# Substitutions in a minibinder against Frog virus 3 ICP-18

The target is the immediate-early protein ICP-18 from Frog virus 3.

Target sequence: MRMIQAYLCDSVSGEPYTCKGDLCEIPFNRNFTIDLVNLSVSTEFQVKITMTPHHDLGTFVVEPKNVFSIKRAVKGDAAFKVERAAGWLPDTPQVLTLFVYERLNPVEWHSECMYENLETDGGTVIVPGEATGQRFGTATEVPTMFLFKRMFVVKGV

Starting binder sequence: MKLVTVKMKGVDKEGLRKIKRALEKLYDAEVKELTVLKRYPNGNAKLFARLKKGDKVILANAVAKKLAGDDYLLRINSVEMDENDAENQ

Backbone model:
Amino acid sequence: MRMIQAYLCDSVSGEPYTCKGDLCEIPFNRNFTIDLVNLSVSTEFQVKITMTPHHDLGTFVVEPKNVFSIKRAVKGDAAFKVERAAGWLPDTPQVLTLFVYERLNPVEWHSECMYENLETDGGTVIVPGEATGQRFGTATEVPTMFLFKRMFVVKGV
Amino acid sequence: MKLVTVKMKGVDKEGLRKIKRALEKLYDAEVKELTVLKRYPNGNAKLFARLKKGDKVILANAVAKKLAGDDYLLRINSVEMDENDAENQ
């Protein structure tokens, strides 16, 4: 079990969908979120998410002791939703791929500053934006270390 | 993953006390932190918990799902590690 975990969840209830291995069955015509849960005390994770065929959904930063529910791609306003293919109806699953990185804190290079900069905190709660779209801030670029890849094979039901 | 049913009306102060007790029994450990990360309009919630069991720390996320009546189902995923390793992460 990793310190950062990912789930596909119903947008309204927050309930995670059960996956069999990588295969996740999601009801048609329901919005879903990609929920990233960071269990670490002090590590920020950076997650790049793509959808086949190589559609970049964005790169997201998840703070320690927090959950980040991603409701839409960084570019665009549409919620994630599983729909039947237009025309002839092949049941073709799509793949969400998460590339997970550890953010290397520049303060780690200045260990004395790191001790002084460790603010106490209850986890900061990141509140989703307005209903028309989730708002995203800009994260500072830092060095990163790749950790692992996680895939979800999404099939409508 | 672990599943626990807790008799509680909502994820309020009293509900969190019941969740704390249920987690301590489930893991045979002391809850050091229990935080509501996100609340949903239907009464569901996502929780973070840190428990201590000797030199080990258990870090958990849970989905508290409201059931009919005065019951909740907790769906818990956790990791266990040495306390020093947890503090360095």
């Amino acid at each position: 079990m990793r310190m950062i975990q990912a789930y596909l969840c119903d947008s309204v209830s927050g309930e995670p969908y059960t996956c069999k291995g990588d295969l996740c069955e999601i009801p048609f015509n329901r919005n879903f979120t990609i929920d990233l849960v960071n269990l670490s005390v002090s590590t920020e994770f950076q997650v790049k998410i793509t959808m086949t065929p190589h559609h970049d959904l964005g790169t997201f930063v998840v703070e320690p002791k927090n959950v980040f529910s991603i409701k839409r791609a960084v570019k665009g306003d549409a919620a994630f939703k599983v729909e039947r293919a237009a025309g002839w109806l092949p049941d073709t699953p799509q793949v969400l791929t998460l590339f997970v990185y550890e953010r290397l804190n520049p303060v780690e290079w200045h260990s004395e500053c790191m001790y002084e900069n460790l603010e106490t905190d209850g986890g900061t709660v990141i509140v989703p934006g307005e209903a028309t779209g989730q708002r995203f801030g800009t994260a500072t670029e830092v060095p990163t270390m790749f950790l692992f890849k996680r895939m979800f094979v999404v099939k409508g039901v | 993953m672990k599943l626990v049913t807790v008799k509680m009306k909502g994820v309020d102060k009293e509900g969190l006390r019941k969740i704390k007790r249920a987690l301590e029994k489930l893991y045979d450990a002391e809850v050091k932190e229990l935080t509501v990360l996100k609340r949903y309009p239907n009464g569901n919630a996502k929780l973070f918990a840190r428990l201590k069991k000797g030199d080990k720390v258990i870090l958990a996320n849970a989905v508290a799902k409201k059931l009919a009546g005065d019951d909740y189902l907790l769906r818990i995923n956790s990791v266990e590690m040495d306390e020093n390793d947890a503090e360095n992460q």

All structures and outcomes described here are predictions from a structural model, and none has been verified by experiment.

## Trial 1: R75P

With R75P, in the binder's fifth strand, the design ranks lower than the start. Arg75 rests against target Pro16 and hydrogen-bonds to its backbone, whereas proline makes no lasting target contact. Proline also lacks the backbone NH used in strand pairing, which may add to the cost.

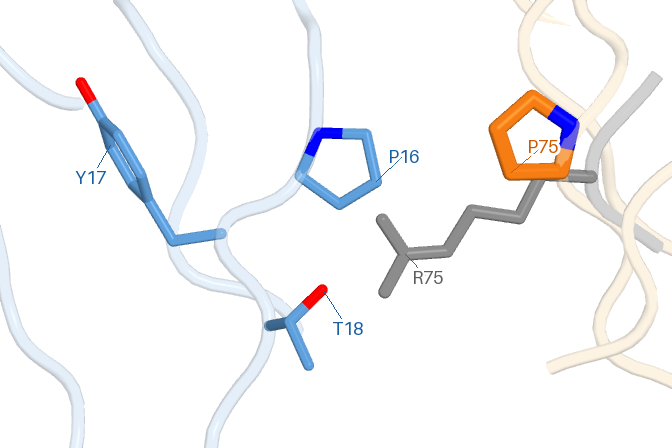
R75P near target Pro16, Tyr17 and Thr18, with the old side chain in gray, the new one in orange and target residues in blue. In every panel, a dashed line is a polar contact in that particular model; the description keeps to bonds found in a majority of the models.

## Trial 2: L37I, K65N and A86W

Together, L37I, K65N and A86W make the modelled interface deteriorate sharply. Originally, binder Leu37 packs against target Asn66 and Val67, binder Lys65 forms a salt bridge with target Glu15, and binder Ala86 only grazes target Val41. The variant cannot be placed reliably on the target. Losing the charge pair may contribute, but no single substitution can be blamed.

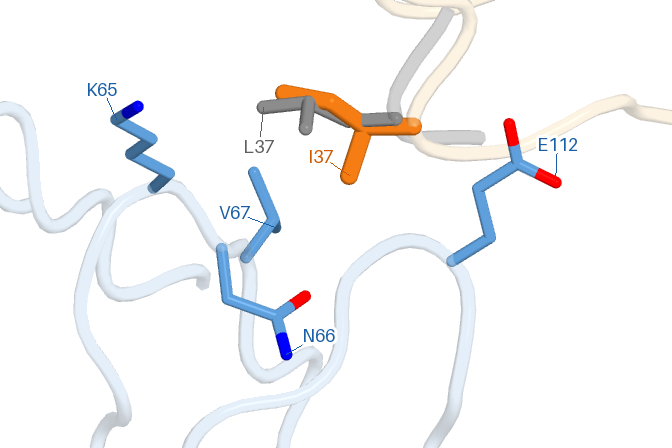
L37I beside target Lys65, Asn66, Val67 and Glu112.

## Trial 3: Y40H

Y40H is predicted to destabilize the complex greatly. Tyr40, in the binder's second strand, lies against the target loop at Ser13 and Gly14. With histidine, the binding arrangement becomes uncertain. Glycine leaves the loop's backbone exposed, and a smaller, more polar ring may cover it less well.

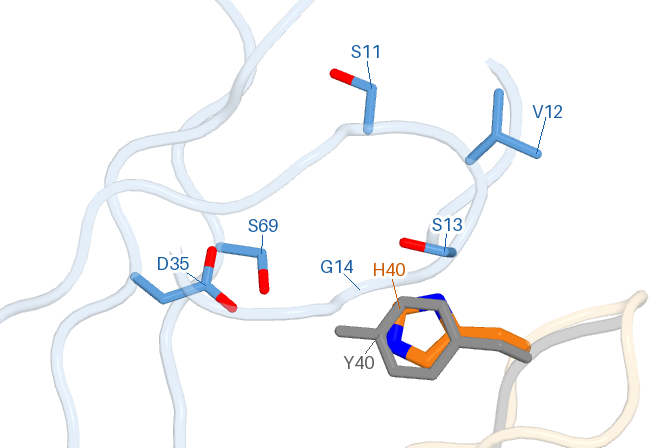
Y40H with target Ser11 through Gly14, Asp35 and Ser69.

## Trial 4: V79T

V79T ranks far lower than the starting design. Val79, in the binder's fifth strand, touches target Met1, and the threonine variant has no dependable placement. The two side chains are similar in shape, so the likely problem is a hydroxyl replacing a methyl group at a nonpolar contact.

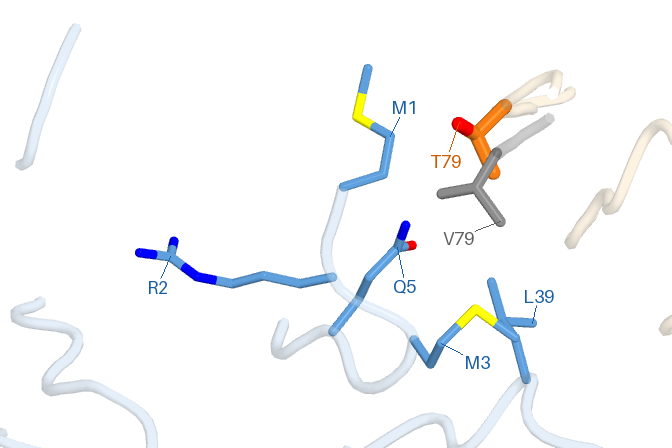
V79T among target Met1, Met3, Gln5 and Leu39.

## Trial 5: K46N

The modelled interface deteriorates with K46N. From the binder's third strand, Lys46 forms a salt bridge with target Asp35, lies against target Gly14 and hydrogen-bonds to that glycine's backbone. Asparagine only brushes target Val67, apparently lacking both the reach and the charge to take over.

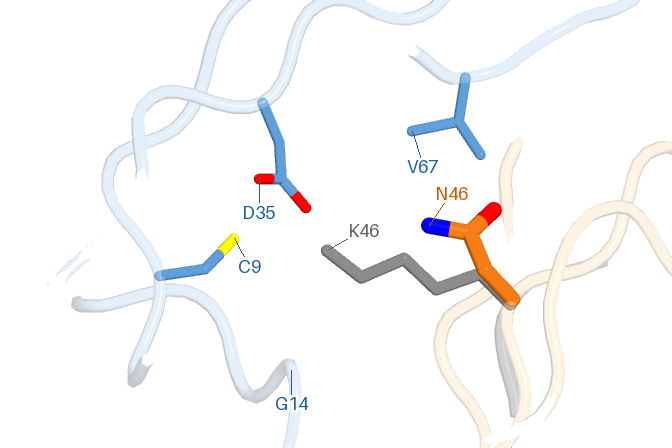
K46N with target Cys9, Gly14, Asp35 and Val67.

## Trial 6: K46Q

K46Q, a longer amide at the same position, also ranks lower. Glutamine reaches target Asp35 with a hydrogen bond, but the salt bridge and the contacts with target Gly14 are gone. A neutral hydrogen bond seems an incomplete replacement for what lysine provides.

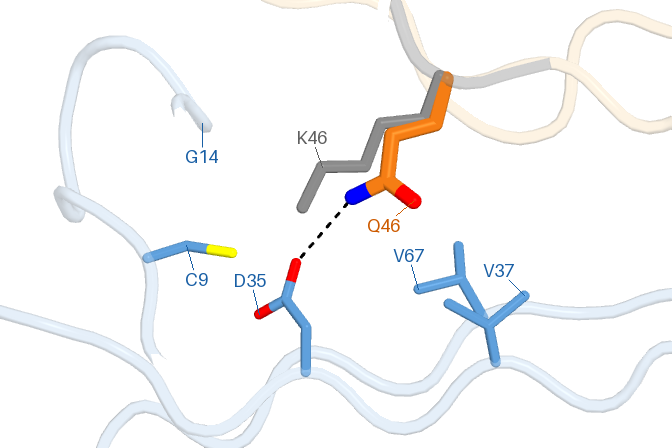
K46Q with target Gly14, Asp35, Val37 and Val67.

## Trial 7: A60Y

A60Y, in the binder's fourth strand, is predicted to destabilize the complex severely. Ala60 hardly reaches target Leu39, and with tyrosine the model finds no convincing way to bind. So faint a contact does not explain the result, though the large ring might disturb the binder's own packing.

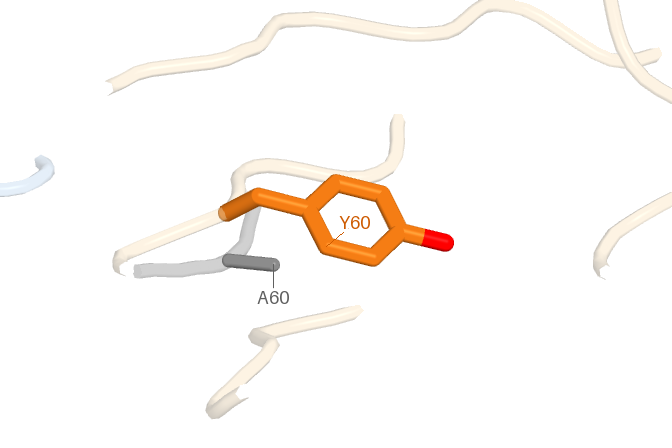
A60Y, with no target residue near enough to be drawn.

## Trial 8: Y27F, L37E and K46A

The combination of Y27F, L37E and K46A ranks lower, and the binder sits differently on the target. Position 27, in its first helix, has no stable target contact before or after. Binder Glu37 lies against target Lys65, where leucine covered target Asn66 and Val67, and Ala46 gives up the links to target Gly14 and Asp35. That loss echoes the earlier Lys46 trials, although its share cannot be separated here.

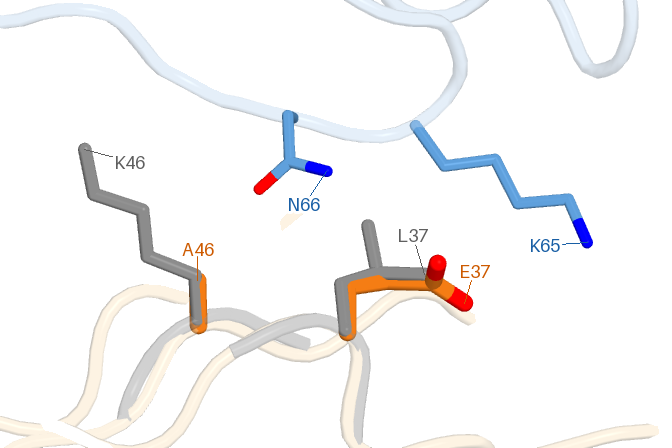
L37E and K46A near target Lys65 and Asn66, with the old binder superposed on the new pose.

## Trial 9: N44H

With N44H, the modelled interface deteriorates greatly. Asn44, in the binder's third strand, hydrogen-bonds to the backbone of target Ser13, while the histidine variant cannot be positioned with confidence. The bulkier ring may not reproduce the geometry of the small amide.

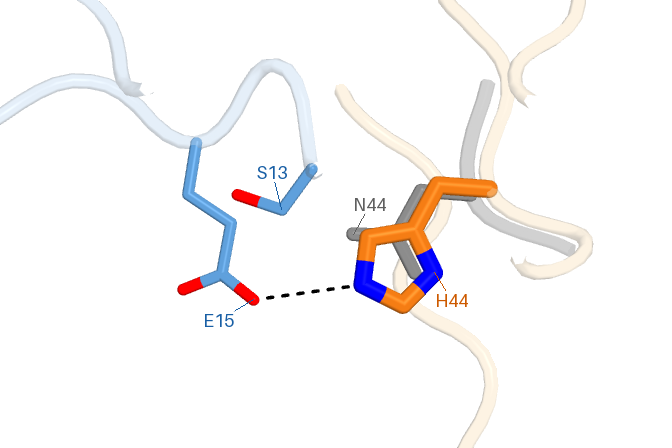
N44H beside target Ser13 and Glu15.

## Trial 10: N77T

The N77T variant ranks much lower. Asn77, in the binder's fifth strand, touches target Met1 and hydrogen-bonds to target Tyr7. Threonine leaves the binding mode unresolved, perhaps because its short, branched side chain neither preserves those contacts nor offers enough surface to replace them.

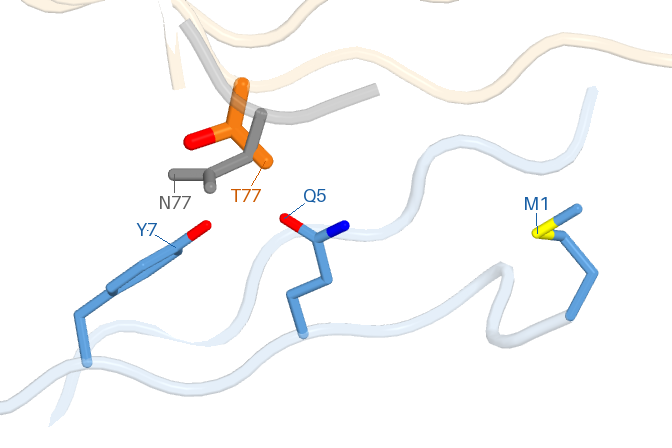
N77T with target Met1, Gln5 and Tyr7.

## Trial 11: Y40K

Y40K is predicted to destabilize the complex strongly. The binder loses the ring that covers target Ser13 and Gly14, and no reliable arrangement emerges. Taken with Y40H, this suggests that the loop prefers tyrosine's broad face to either a smaller ring or a flexible, charged chain.

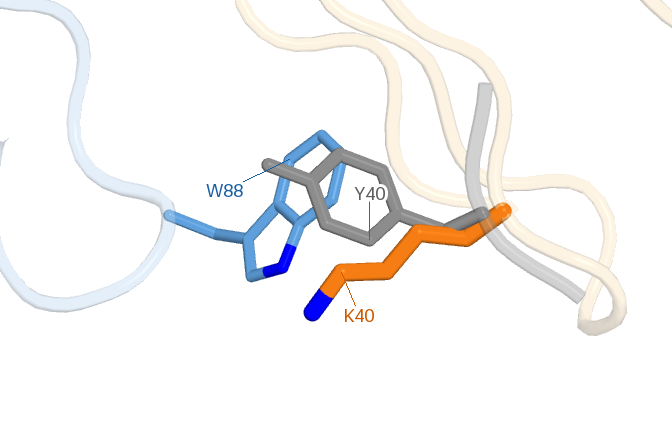
Y40K near target Trp88, with the old binder superposed on the new pose.

## Trial 12: L59Q

L59Q ranks lower, so the starting sequence is still the best design so far. Leu59, in the binder's fourth strand, packs against target Met3 and Leu39. Glutamine trades this for a hydrogen bond to the Leu39 backbone, while binder Gln89 loses its backbone pairing with target Val41 and Ser42. The new polar bond apparently does not repay these losses.

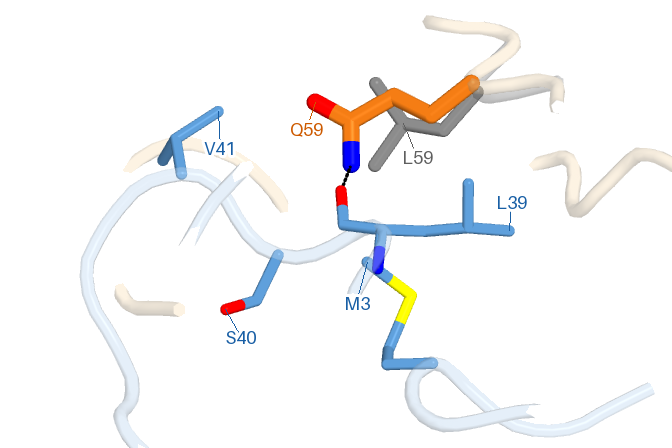
L59Q among target Met3, Leu39, Ser40 and Val41.

## Trial 13: N77F

With N77F, the modelled interface improves slightly, and this variant becomes the best design so far. Binder Phe77 gives up asparagine's contact with target Met1 and its hydrogen bond to Tyr7. Instead, its ring packs against target Tyr7 and Pro16, and its backbone hydrogen-bonds to target Gln5, which loses its bond to binder Asn61. A ring offers surface that threonine could not, and the accompanying losses may explain why the gain is small.

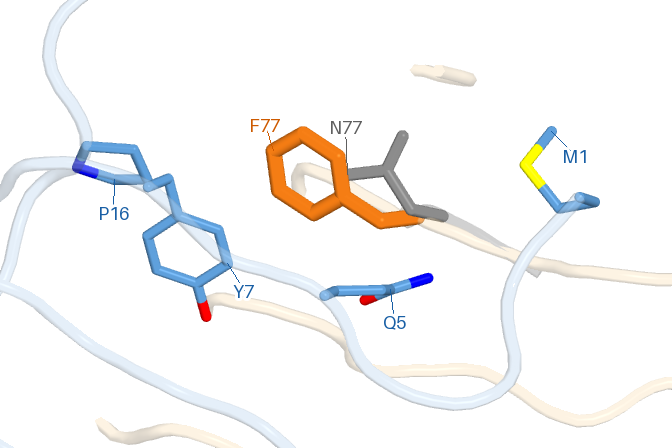
N77F with target Met1, Gln5, Tyr7 and Pro16.

## Trial 14: Y40L, N61L and F77Y

Applied to the N77F design, Y40L, N61L and F77Y rank lower, and the binder shifts. Its Leu40 no longer holds the target loop at Ser13 and Gly14. Position 61 leaves target Tyr7 and Val37 for Lys65, Asn66 and Val67, while binder Tyr77 meets target Tyr7, Val37 and Val67 and hydrogen-bonds to Asp35. The salt bridge from binder Glu33 to target Lys65 also breaks, so the new contacts seem to come at too high a price.

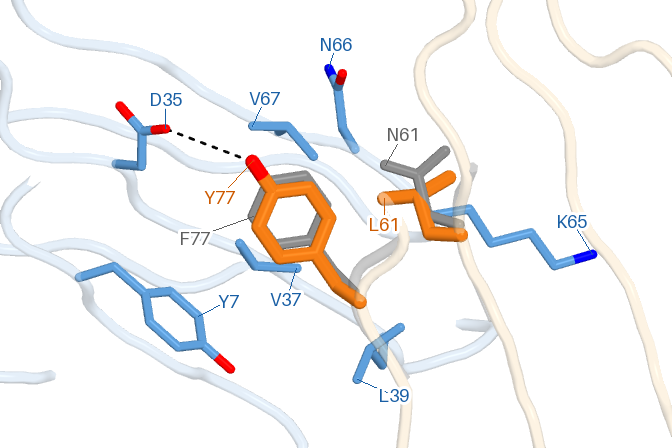
F77Y and N61L with target Tyr7, Asp35, Val37 and Lys65 through Val67, the old binder overlaid on the new pose.

## Trial 15: N61H

N61H is predicted to stabilize the complex, and it joins N77F in the best design so far. In the binder's fourth strand, histidine keeps asparagine's hydrogen bond to target Tyr7 and its contact with target Val37, and adds packing against Tyr7. Binder Lys46 also gains a hydrogen bond to that tyrosine. A ring that can both pack and hydrogen-bond appears to outweigh losses elsewhere, including the bond from binder Phe77 to target Gln5.

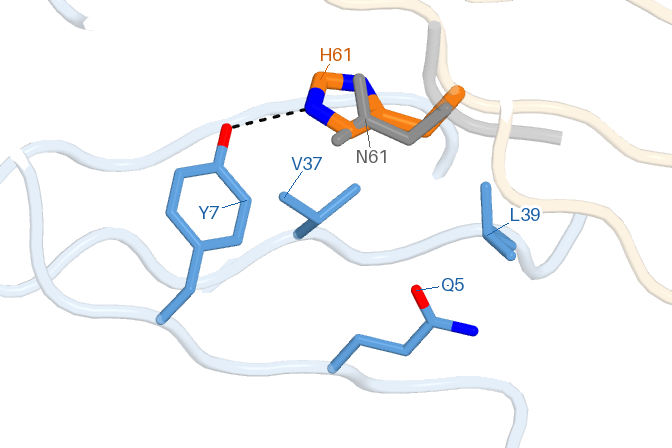
N61H with target Gln5, Tyr7, Val37 and Leu39.

## Trial 16: E33Q, H61M and Q89Y

The modelled interface deteriorates when E33Q, H61M and Q89Y are added, and the binder adopts a different pose. Its Gln33 loses the salt bridge to target Lys65, and Met61 lies against target Leu39, Lys65 and Asn66 instead of Tyr7 and Val37. At the binder's C terminus, Tyr89 still touches target Met3 but lacks the backbone bonds to target Ser42. Any of these losses could contribute.

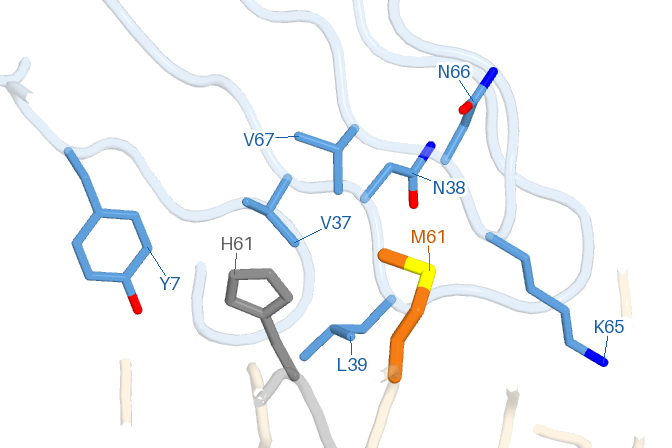
H61M with target Tyr7, Val37, Leu39, Lys65 and Asn66.

## Trial 17: L37V, Y40K and N44D

A variant with L37V, Y40K and N44D ranks far lower than the best design so far. The original side chains contact target Asn66, Val67, Ser13 and Gly14, and without them the model cannot settle on a placement. Y40K was very costly on its own in the starting design and may be sufficient here, leaving the effects of the other two unknown.

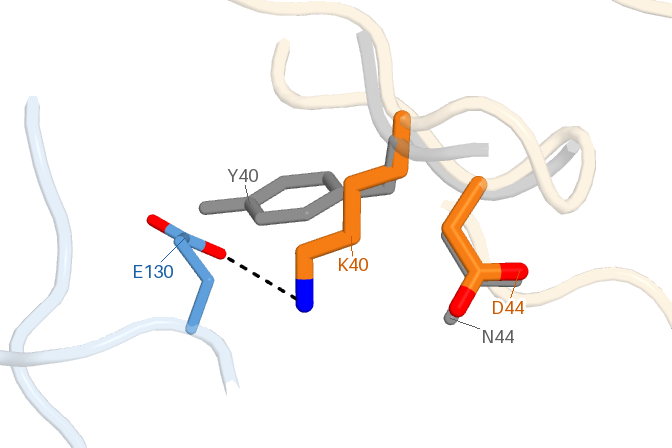
Y40K and N44D near target Glu130, with the old binder superposed on the new pose.

## Trial 18: K46L, H61L and F77Y

K46L, H61L and F77Y are jointly predicted to destabilize the complex and are not kept. Binder Leu46 loses lysine's bonds to target Tyr7, Gly14 and Asp35. As the pose shifts, binder Leu61 moves to target Leu39, Lys65 and Asn66, while Tyr77 covers target Tyr7, Val37 and Val67. Trial 14 also paired Leu61 with Tyr77 and moved similarly, which hints that this pair favors a displaced arrangement.

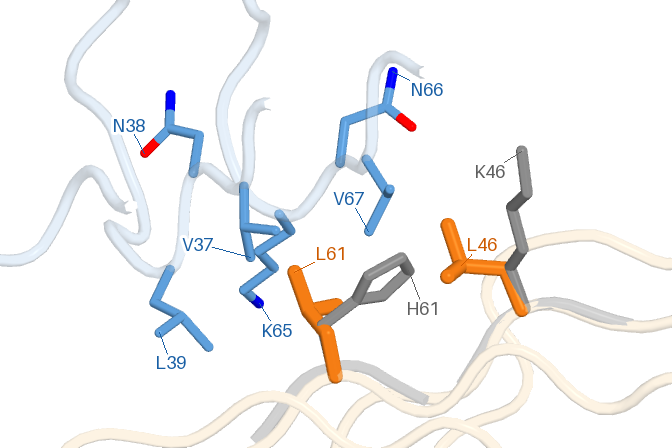
H61L and K46L with target Val37, Leu39, Lys65 and Asn66, the old binder overlaid on the new pose.

## Trial 19: K38R, F48W and H61Y

With K38R, F48W and H61Y, the modelled interface improves, and all three are kept. Trp48, in the binder's third strand, retains phenylalanine's contacts with target Leu39 and Lys65, extends to Val41 and hydrogen-bonds to the Leu39 backbone. Binder Tyr61 still packs against target Tyr7 and Val37, though without histidine's hydrogen bond. Binder Arg38 leaves target Ser69 and sits near the like-charged target Lys71, an unlikely source of benefit. Tryptophan's larger ring and NH donor offer a plausible explanation, but none of the three is tested alone.

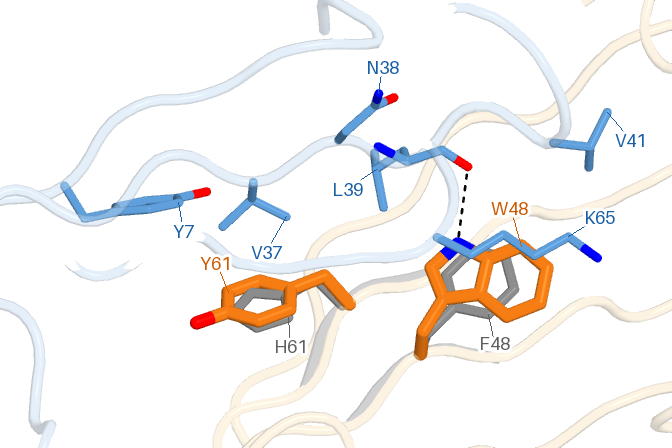
H61Y and F48W with target Tyr7, Val37, Leu39, Val41 and Lys65.

## The resulting design

The best design overall comes from trial 19 and differs from the start by K38R, F48W, N61Y and N77F. It ranks far higher than the starting design, and its interface is predicted with confidence.

Final binder sequence: MKLVTVKMKGVDKEGLRKIKRALEKLYDAEVKELTVLRRYPNGNAKLWARLKKGDKVILAYAVAKKLAGDDYLLRIFSVEMDENDAENQ

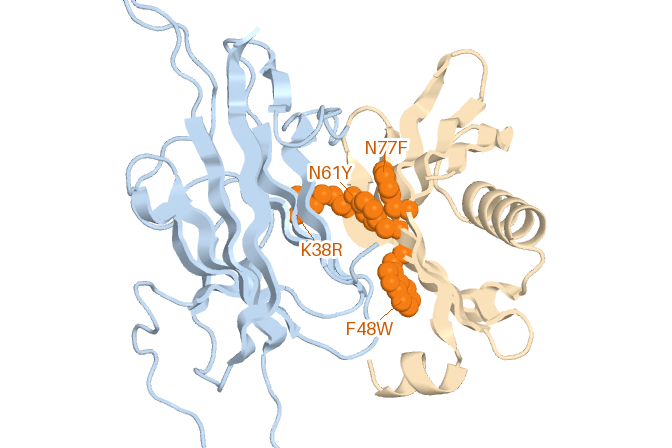
The whole final complex, with the target in pale blue, the binder in pale orange and the side chains that differ from the start as orange spheres.

## What ICP-18 wants from a binder

The predictions favor a sheet that presents aromatic side chains to target Tyr7, Val37 and Leu39. At binder position 77, phenylalanine is slightly preferred to asparagine. Histidine is preferred to asparagine at 61, and tyrosine there does well in combination with Trp48 and Arg38. Beside these rings, nonpolar Leu59 and Val79 cover the patch formed by target Met1, Met3 and Leu39.

Around this center, the predictions favor keeping the original contacts. The target loop from Ser13 to Pro16 is best served by binder Tyr40's broad ring, Asn44's small amide and Arg75's long side chain. Binder Lys46 supplies the length and positive charge to link that loop with target Asp35. The salt bridges from binder Glu33 to target Lys65 and from binder Lys65 to target Glu15 also persist, as do the contacts of binder Leu37 and Gln89, although these positions are changed only in combinations.

The predictions argue against polar replacements at binder positions 59 and 79, neutral ones at 46, histidine or lysine at 40, histidine at 44, threonine at 77, proline at 75 and a bulky ring at 60. Every combination that moves the binder to another defined pose ranks lower, so the favored approach is to add packing within the existing pose while preserving the polar contacts around it.